Side-chain replacements in a nanobody modelled against FabZ

The target was beta-hydroxyacyl-(acyl-carrier-protein) dehydratase, FabZ.

Target sequence: MQLEYFQMVDRITDLDVGKRTITVESQVPETSTVFEGHFPGYPLMPGVLLTETMAQTSGWLLIALLKFERMPFLASVKEAKMRDFVKPGELLTINASLVHDGSGFAVTDANVRIGGKLKCNATLTFRHTPFPHPDLRVHMEAMAKRIGFPEQAIAHD

Starting nanobody, numbered sequentially: QVQLVESGGGLVQAGGSLTLSCVASGRTLSTYSMGWFRQAPGKEREFVAAIRLSTGKTNYADSVKGRFTISRDDAKNTVYLQMNSLKPEETAVYYCAAVDLGALYIFSGARIYWGQGTQVTVSS

Structure prediction before any mutation:
């Protein structure tokens, strides 16, 4: 993860289009300018960055289910629960699943775990639209390859 | 923020050629894709061409491949669209557009910057 750049997803460890689920693994850095401010002497991952991590994980699931033909954009976060602290150097497992879709919207449930212990969870709603720019689709496909999407999960060029 | 100014629009006869320019100002645009959309009266805005400033790779709408060429001058922060063999159906307002492809929080929103547009009229 590079927190200053909002790079929250390191690699996909599982993507199941049939079950509509994704698992991501992300390494919290040992040092970051975020930890210098949040909090001096007691560095913790901000809840807003954990929410962004769950949103990016959900977005990767949704774009795969949409076959990269539509772009999901986060519309709302519901019932975000920060249950335990996340510290520098910890290895995160992030899960997301599709709960419901319809009328150009999709709802996901997502959670963050460390060593199987639940750290936080949320329900997220996305609106999906056609790609507003075709180079955005090209970029998203290239990024999917870098984080470990299998070739067959990326839409054909 | 990014500001885009188009120039080079005008009246041209069918089969003729025209070059559009888009000057960008503001931030460094190395992670951006810059290009052109057009909107004919009563139609939706459509993609024409783009160039990715980090790689120089291009993307063209099928309707313009082989006739239009996009290029750049990085020293002037300018993107050019050379339009050859123009057809009356290509009469439209042409908009310069820029999108930041370096933003990794893209599921939270993609910002496209738009110019004011320049009119291209192709007479038969």
């Amino acid at each position: 993860m590079q927190l200053e750049y909002f790079q929250m997803v390191d690699r996909i460890t599982d993507l199941d289009v049939g079950k509509r689920t994704i698992t991501v693994e992300s390494q919290v850095p040992e040092t970051s300018t975020v930890f210098e401010g949040h909090f001096p002497g007691y560095p913790l991952m901000p809840g807003v960055l954990l929410t962004e991590t769950m949103a990016q994980t959900s977005g990767w699931l949704l774009i795969a289910l949409l076959k990269f033909e539509r772009m999901p954009f986060l519309a709302s976060v519901k019932e975000a629960k920060m249950r335990d602290f996340v510290k520098p150097g910890e290895l995160l497992t992030i899960n997301a699943s599709l709960v419901h879709d319809g009328s150009g919207f999709a709802v996901t449930d997502a959670n963050v775990r460390i060593g199987g212990k639940l750290k936080c969870n949320a329900t997220l709603t996305f609106r999906h639209t056609p790609f507003p720019h075709p180079d955005l689709r090209v970029h998203m496909e290239a990024m999917a390859k870098r984080i470990g999407f299998p070739e067959q999960a990326i839409a054909h060029d | 923020q990014v500001q885009l100014v188009e120039s080079g629009g005008g009246l041209v006869q069918a089969g003729g050629s025209l070059t559009l320019s888009c000057v960008a100002s503001g931030r460094t645009l190395s992670t951006y894709s810059m290009g052109w959309f057009r909107q004919a009266p009563g139609k939706e805005r459509e993609f024409v061409a783009a160039i990715r400033l980090s790689t120089g790779k291009t993307n063209y709408a099928d309707s313009v491949k082989g006739r239009f060429t996009i290029s750049r001058d990085d020293a002037k922060n300018t993107v050019y669209l050379q339009m050859n063999s123009l057809k009356p159906e290509e009469t439209a307002v042409y908009y310069c557009a820029a999108v930041d492809l370096g933003a990794l929080y893209i599921f939270s929103g993609a910002r496209i910057y738009w110019g004011q547009g320049t009119q291209v009229t192709v007479s038969s």

All structures and binding effects described here were computed predictions, not laboratory measurements.

With A50->I, Y105->L, F107->Y and G109->A swapped in, the first candidate was predicted to bind far more weakly than its parent, the starting nanobody. In the parent's CDR3, F107 lay against target Q56, G59, W60, M71, P72 and M140, its backbone hydrogen-bonded to that of target L74. An added hydroxyl may have suited this largely nonpolar pocket poorly, but four replacements and no reliable pose left the cause open.

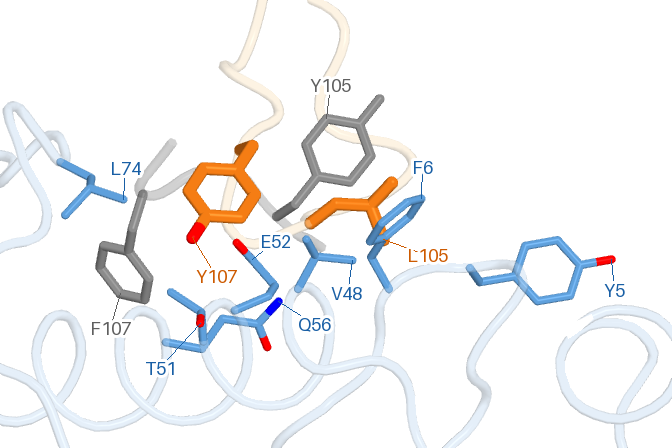
F107->Y and Y105->L (old side chains gray, new orange) near target F6, E52, Q56 and L74 (blue). Each close-up shows one of several predicted models, with close polar atoms joined by dashes; the text counts only contacts that most of the models share.

Under N59->Y and G109->N, the modelled interface became weaker. In CDR2, tyrosine kept the hydrogen bond from N59 to target D135 and added packing against target H133, P134 and D135, while binder position 109 still only grazed target F73. However, S33 in CDR1 switched its hydrogen bond from target D135 to H133, suggesting that the larger ring disturbed a favorable arrangement.

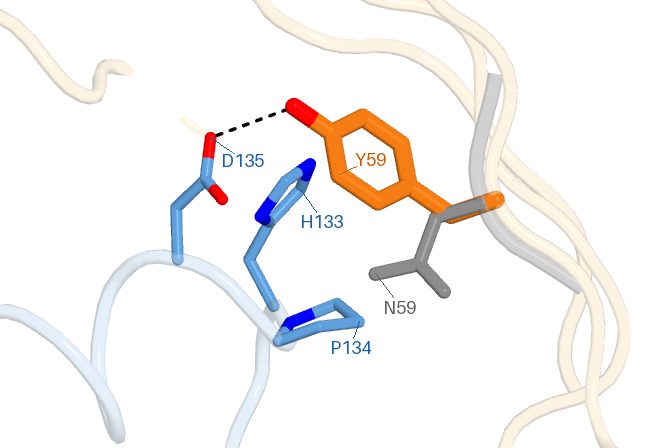
N59->Y beside target H133, P134 and D135.

As a variant of the parent, F107->Q was a much weaker predicted binder. No dependable pose emerged. This single replacement isolated the importance of F107, probably because a flexible, polar amide could not substitute for an aromatic ring among target W60, M71 and M140.

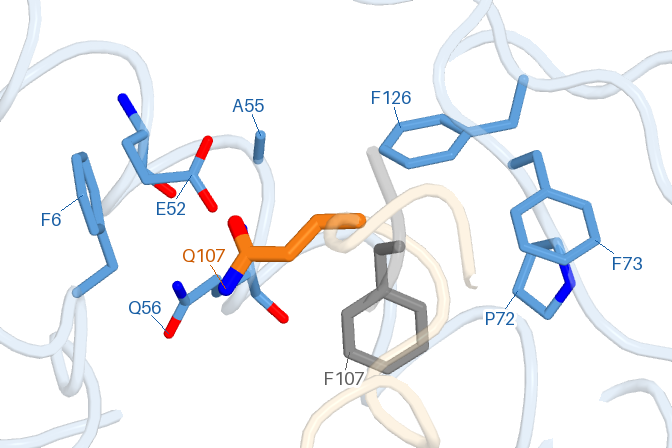
F107->Q near target Q56, P72, F73 and F126.

Binding after L104->F, F107->W, G109->T and I112->Q was predicted to fall sharply. In the parent's CDR3, L104 brushed target Y5 and F6, and I112 rested on target P132. Tryptophan may have been too large for the pocket holding F107, although the candidate could not be placed with confidence.

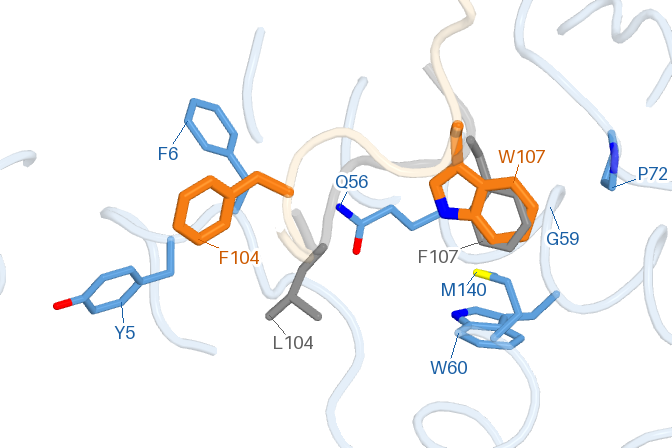
F107->W and L104->F near target Y5, F6, W60 and M140.

The computed verdict on A50->T, N59->D, V99->D and L104->Q was greatly reduced binding. Binder N59 had hydrogen-bonded to target D135, and V99 in CDR3 had lain against target H133. Two new carboxylates near that aspartate could have been repelled, but there was no trustworthy pose to confirm this.

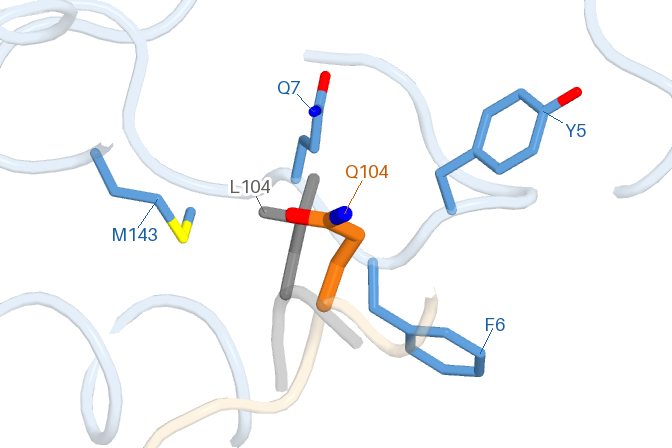
L104->Q near target Y5, F6 and Q7.

Together, R52->Y, V99->D, Y105->R and S108->W made the nanobody bind far worse in the prediction. The parent's R52, V99 and Y105 had contacted target D135, H133 and F6, respectively, while S108 skimmed target E52, F73 and L74. The new pose was uncertain; charge at position 99 and bulk at 108 were both plausible liabilities.

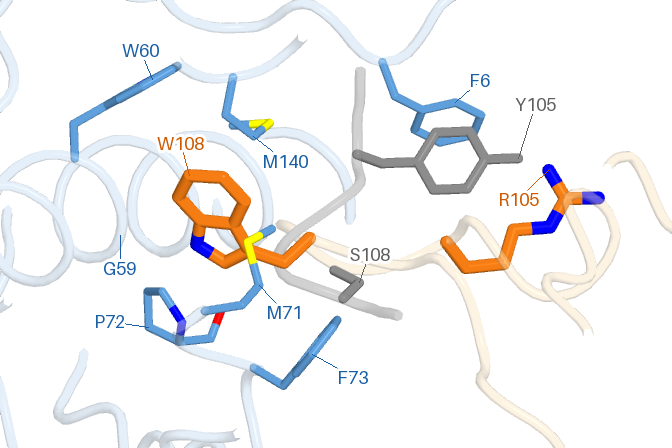
S108->W and Y105->R near target F6, W60 and F73.

Swapping in R52->I and Y105->R produced a stronger predicted binder, which became the parent. In CDR3, arginine preserved the tyrosine's packing on target F6 and added a salt bridge to target E52. In CDR2, isoleucine maintained contact with target D135. The new charge pair was a likely source of the gain, though neither replacement was tested alone. Y105->R had also appeared in the preceding candidate, so a poor combination did not rule out each of its members.

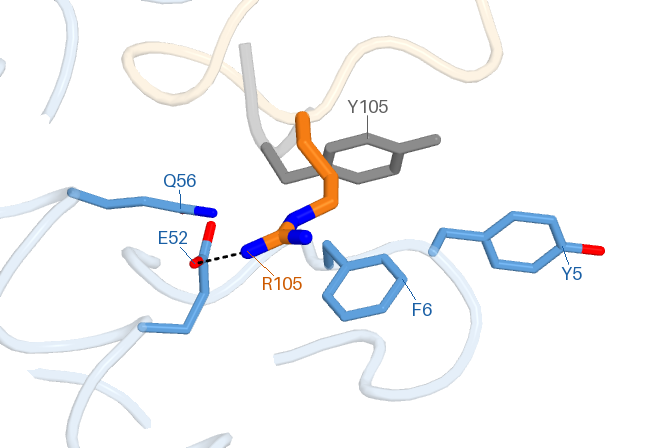
Y105->R beside target F6, E52 and Q56.

With I51->K and N59->F, the predicted interface became much weaker. Within CDR2, I51 had only grazed target D135, whereas N59 had formed a hydrogen bond to it that a phenylalanine side chain could not supply. That loss may have contributed, but the binding geometry was unresolved.

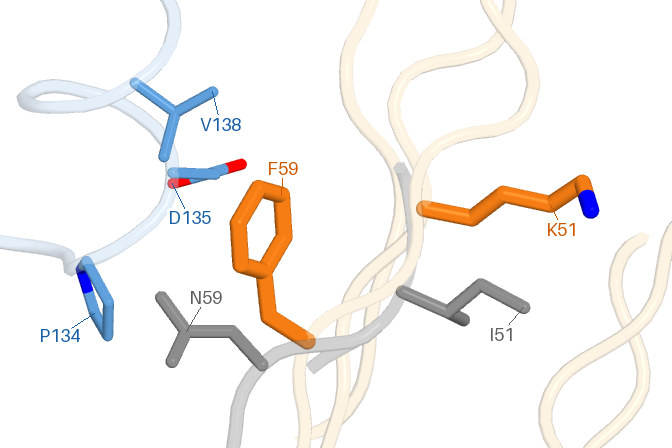
N59->F and I51->K near target P134, D135 and V138.

The candidate carrying N59->G was modelled as a far weaker binder than the parent. It had no reliable pose. Glycine removed the amide that had bonded to target D135 and may also have loosened CDR2, so this small polar side chain appeared important in its own right.

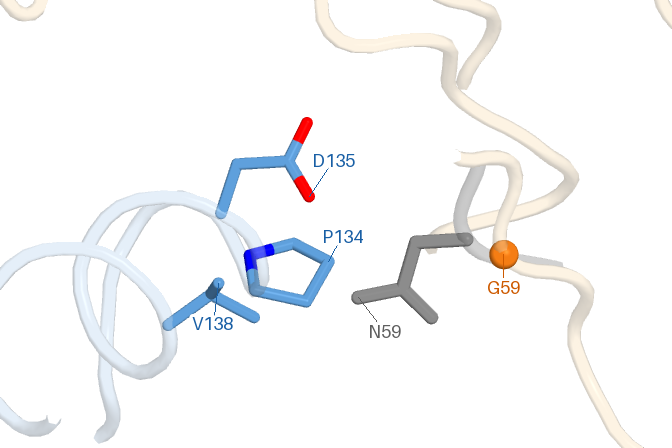
N59->G near target P134, D135 and V138.

Predicted binding after A50->V, R105->F, F107->Y and G109->A was greatly reduced. Phenylalanine could not retain the salt bridge from R105 to target E52, and tyrosine again added a hydroxyl to the pocket-filling ring at 107. Either could have been costly, although no convincing complex was obtained.

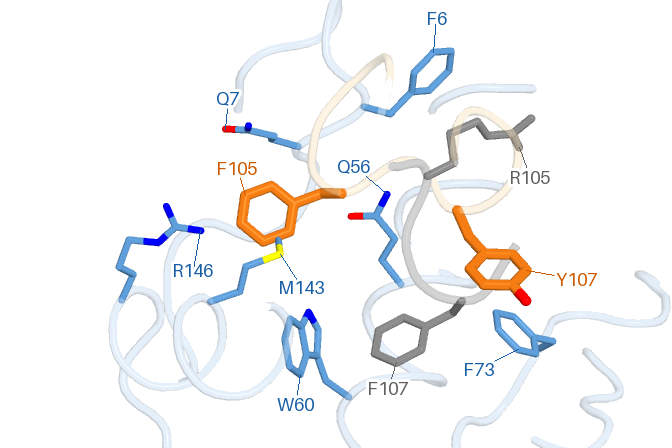
F107->Y and R105->F near target F6, Q56 and W60.

For L104->G, the computed verdict was improved binding, and the replacement was carried forward. This CDR3 leucine had rested on target L136 in the parent, whereas glycine only brushed target Y5, F6 and Q56. Binder I106 and F107 also lost some packing, so the contacts did not explain the gain. Glycine perhaps let the loop adopt a less strained conformation.

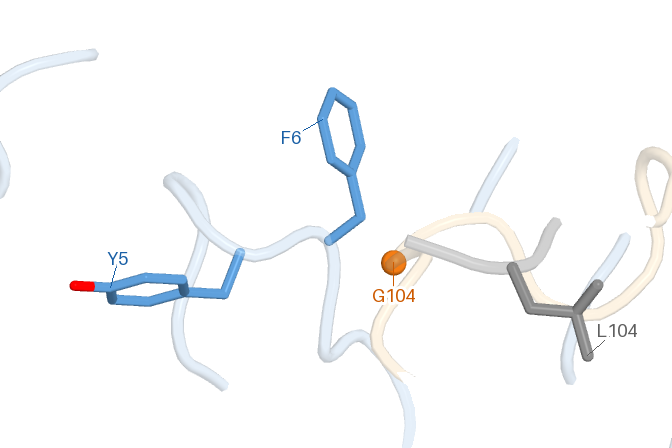
L104->G beside target Y5 and F6.

The replacements G104->Y and S108->F made the nanobody a worse predicted binder. Where both CDR3 positions had made only glancing contact, Y104 now lay against target Y5, F6 and Q7, with a backbone hydrogen bond to target Q56, and F108 met target E52 and L74. The extra contacts did not account for the decline, which may have reflected a conformational cost to the loop.

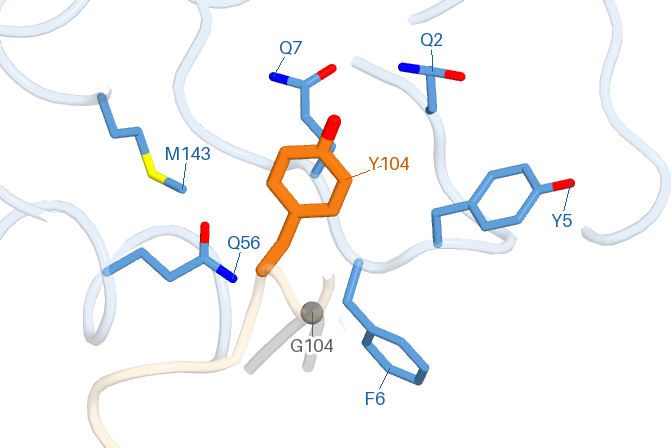
G104->Y beside target Y5, F6, Q7 and Q56.

With F107->M and G109->I introduced, the binder ended up far weaker in the model. Methionine kept the backbone bond to target L74 and the contacts with target Q56 and G59. It reached target F126 but lost W60, M71, P72 and M140, while binder position 109 remained marginal to target F73. A slender chain apparently filled the pocket less well than a flat ring.

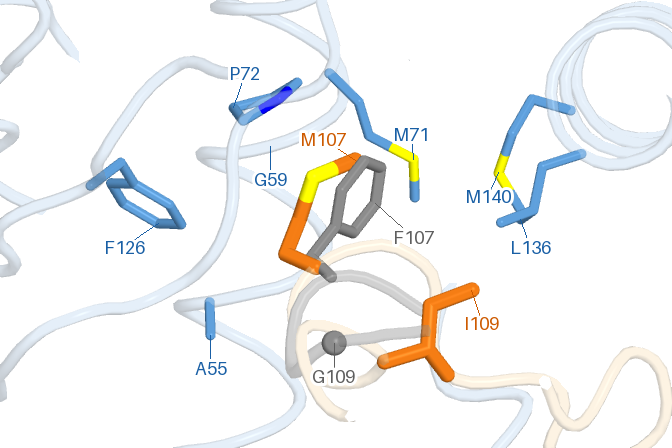
F107->M and G109->I near target G59, M71, F126 and M140.

Under I51->L, G104->A, R105->M and I112->N, the computed interface weakened greatly. Binder A104 gained packing on target F6, and N112 stayed against target P132. Methionine at 105 preserved contact with target F6 and E52 but not the salt bridge. Elsewhere, N59 lost its bond to target D135 and I106 left target M140, so several losses may have accumulated.

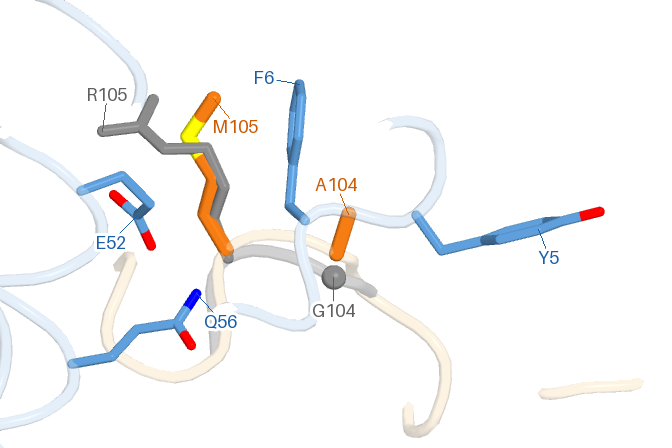
R105->M and G104->A beside target Y5, F6 and E52.

Relative to the parent, the candidate with S33->T, I51->T, K57->W and G104->A was a much poorer predicted binder. S33 had packed against and hydrogen-bonded to target D135, while I51 and K57 in CDR2 were peripheral. An extra methyl at binder position 33 or 104 might have been disruptive, but without a credible pose this remained conjecture.

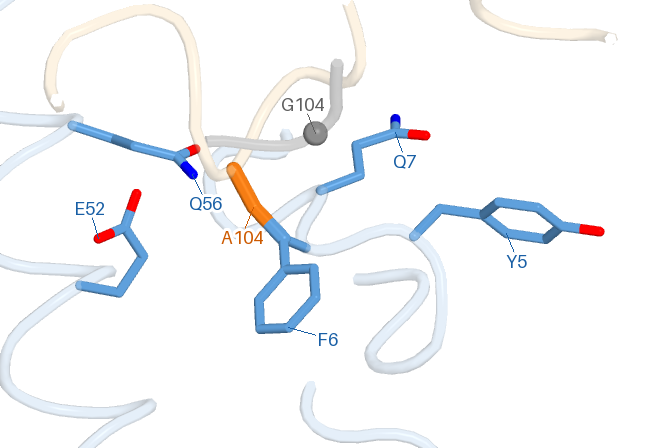
G104->A near target Y5, F6 and Q56.

Binding after R111->K was predicted to be essentially unchanged, and the parent was retained. Neither residue at this CDR3 position made persistent contact with the target, consistent with a neutral exchange of one positive side chain for another.

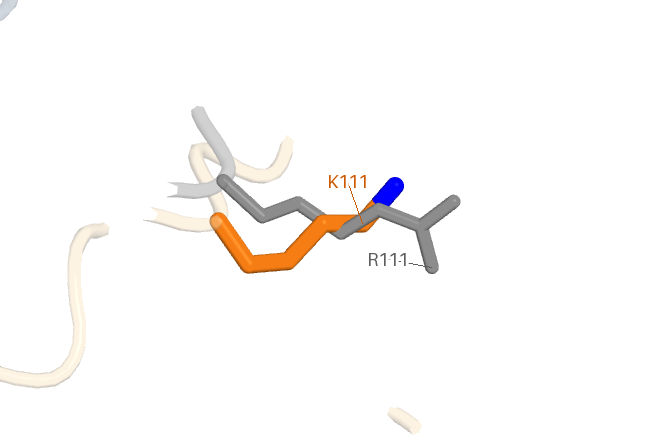
R111->K, with no target residue close enough to be drawn.

The modelled verdict on N59->Q, L101->R, G104->Q and F107->S was greatly reduced binding. In the parent's CDR3, L101 had lain against target L136 and H139, and F107 had occupied the pocket beside target W60. Serine was probably too small and polar to fill that pocket, but the pose was uncertain and the other replacements may have contributed.

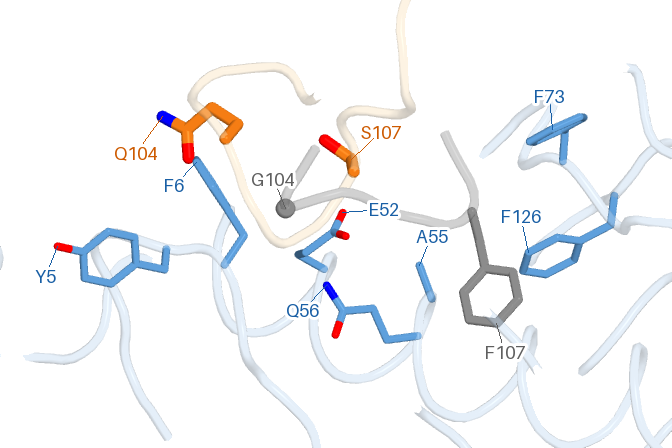
F107->S and G104->Q near target Y5, F6, Q56 and F73.

In combination, K57->S, V99->L, A103->G and R111->K made the nanobody a better predicted binder, and all four were kept. Valine at 99 had reached only target H133, whereas the longer leucine also met D135 and L136. The other three positions made little or no contact. Binder Y32 gained packing on target D135 and H139, and N59 on target P134, although L101 lost its contact with target L136 and its backbone bond to target H139. Better filling by L99 was a plausible explanation, but its effect was not isolated.

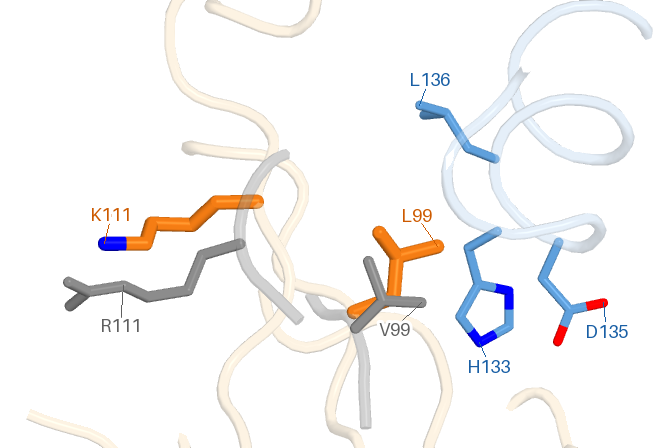
V99->L and R111->K, shown with target H133, D135 and L136.

This last candidate was the best overall, with a confidently modelled interface and far better predicted binding than the starting nanobody. It carried R52->I, K57->S, V99->L, A103->G, L104->G, Y105->R and R111->K.

Final nanobody: QVQLVESGGGLVQAGGSLTLSCVASGRTLSTYSMGWFRQAPGKEREFVAAIILSTGSTNYADSVKGRFTISRDDAKNTVYLQMNSLKPEETAVYYCAALDLGGGRIFSGAKIYWGQGTQVTVSS

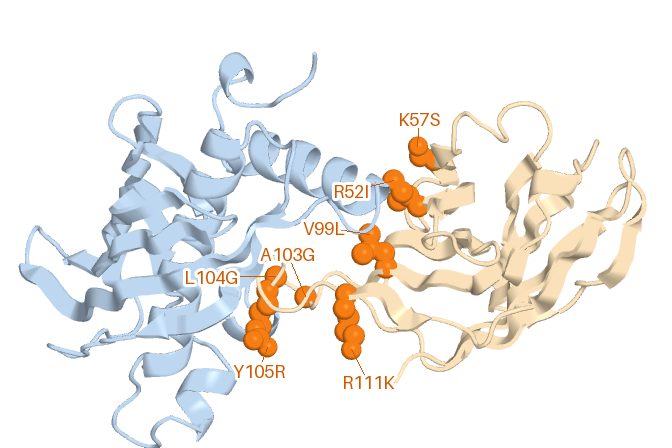
The final complex, with the target pale blue, the binder pale orange and side chains that differ from the start as orange spheres.

Overall, the predictions favored a binder anchored by phenylalanine at 107, with its ring in the pocket lined by target Q56, G59, W60, M71, P72 and M140 and its backbone bonded to target L74. Beside it, they preferred glycine at 104, whose backbone bonded to target Y5 and Q56 in the final model, and arginine at 105, against target F6 and E52. Around target P132 to H139, the best design placed nonpolar side chains at 52, 99, 101 and 112, supported by binder Y32, F37 and F47, and kept the small polar S33 and N59 near target D135. The R105 salt bridge and N59 hydrogen bond seen in earlier parents were not evident in the final model, so those residues were better supported than the particular bonds.

The predictions disfavored every candidate that replaced binder F107 or N59. They also went against aspartate at 99, bulky aromatics at 108 and restoring a side chain at 104, although these were seen only in combinations. Additional contacts alone did not ensure stronger predicted binding.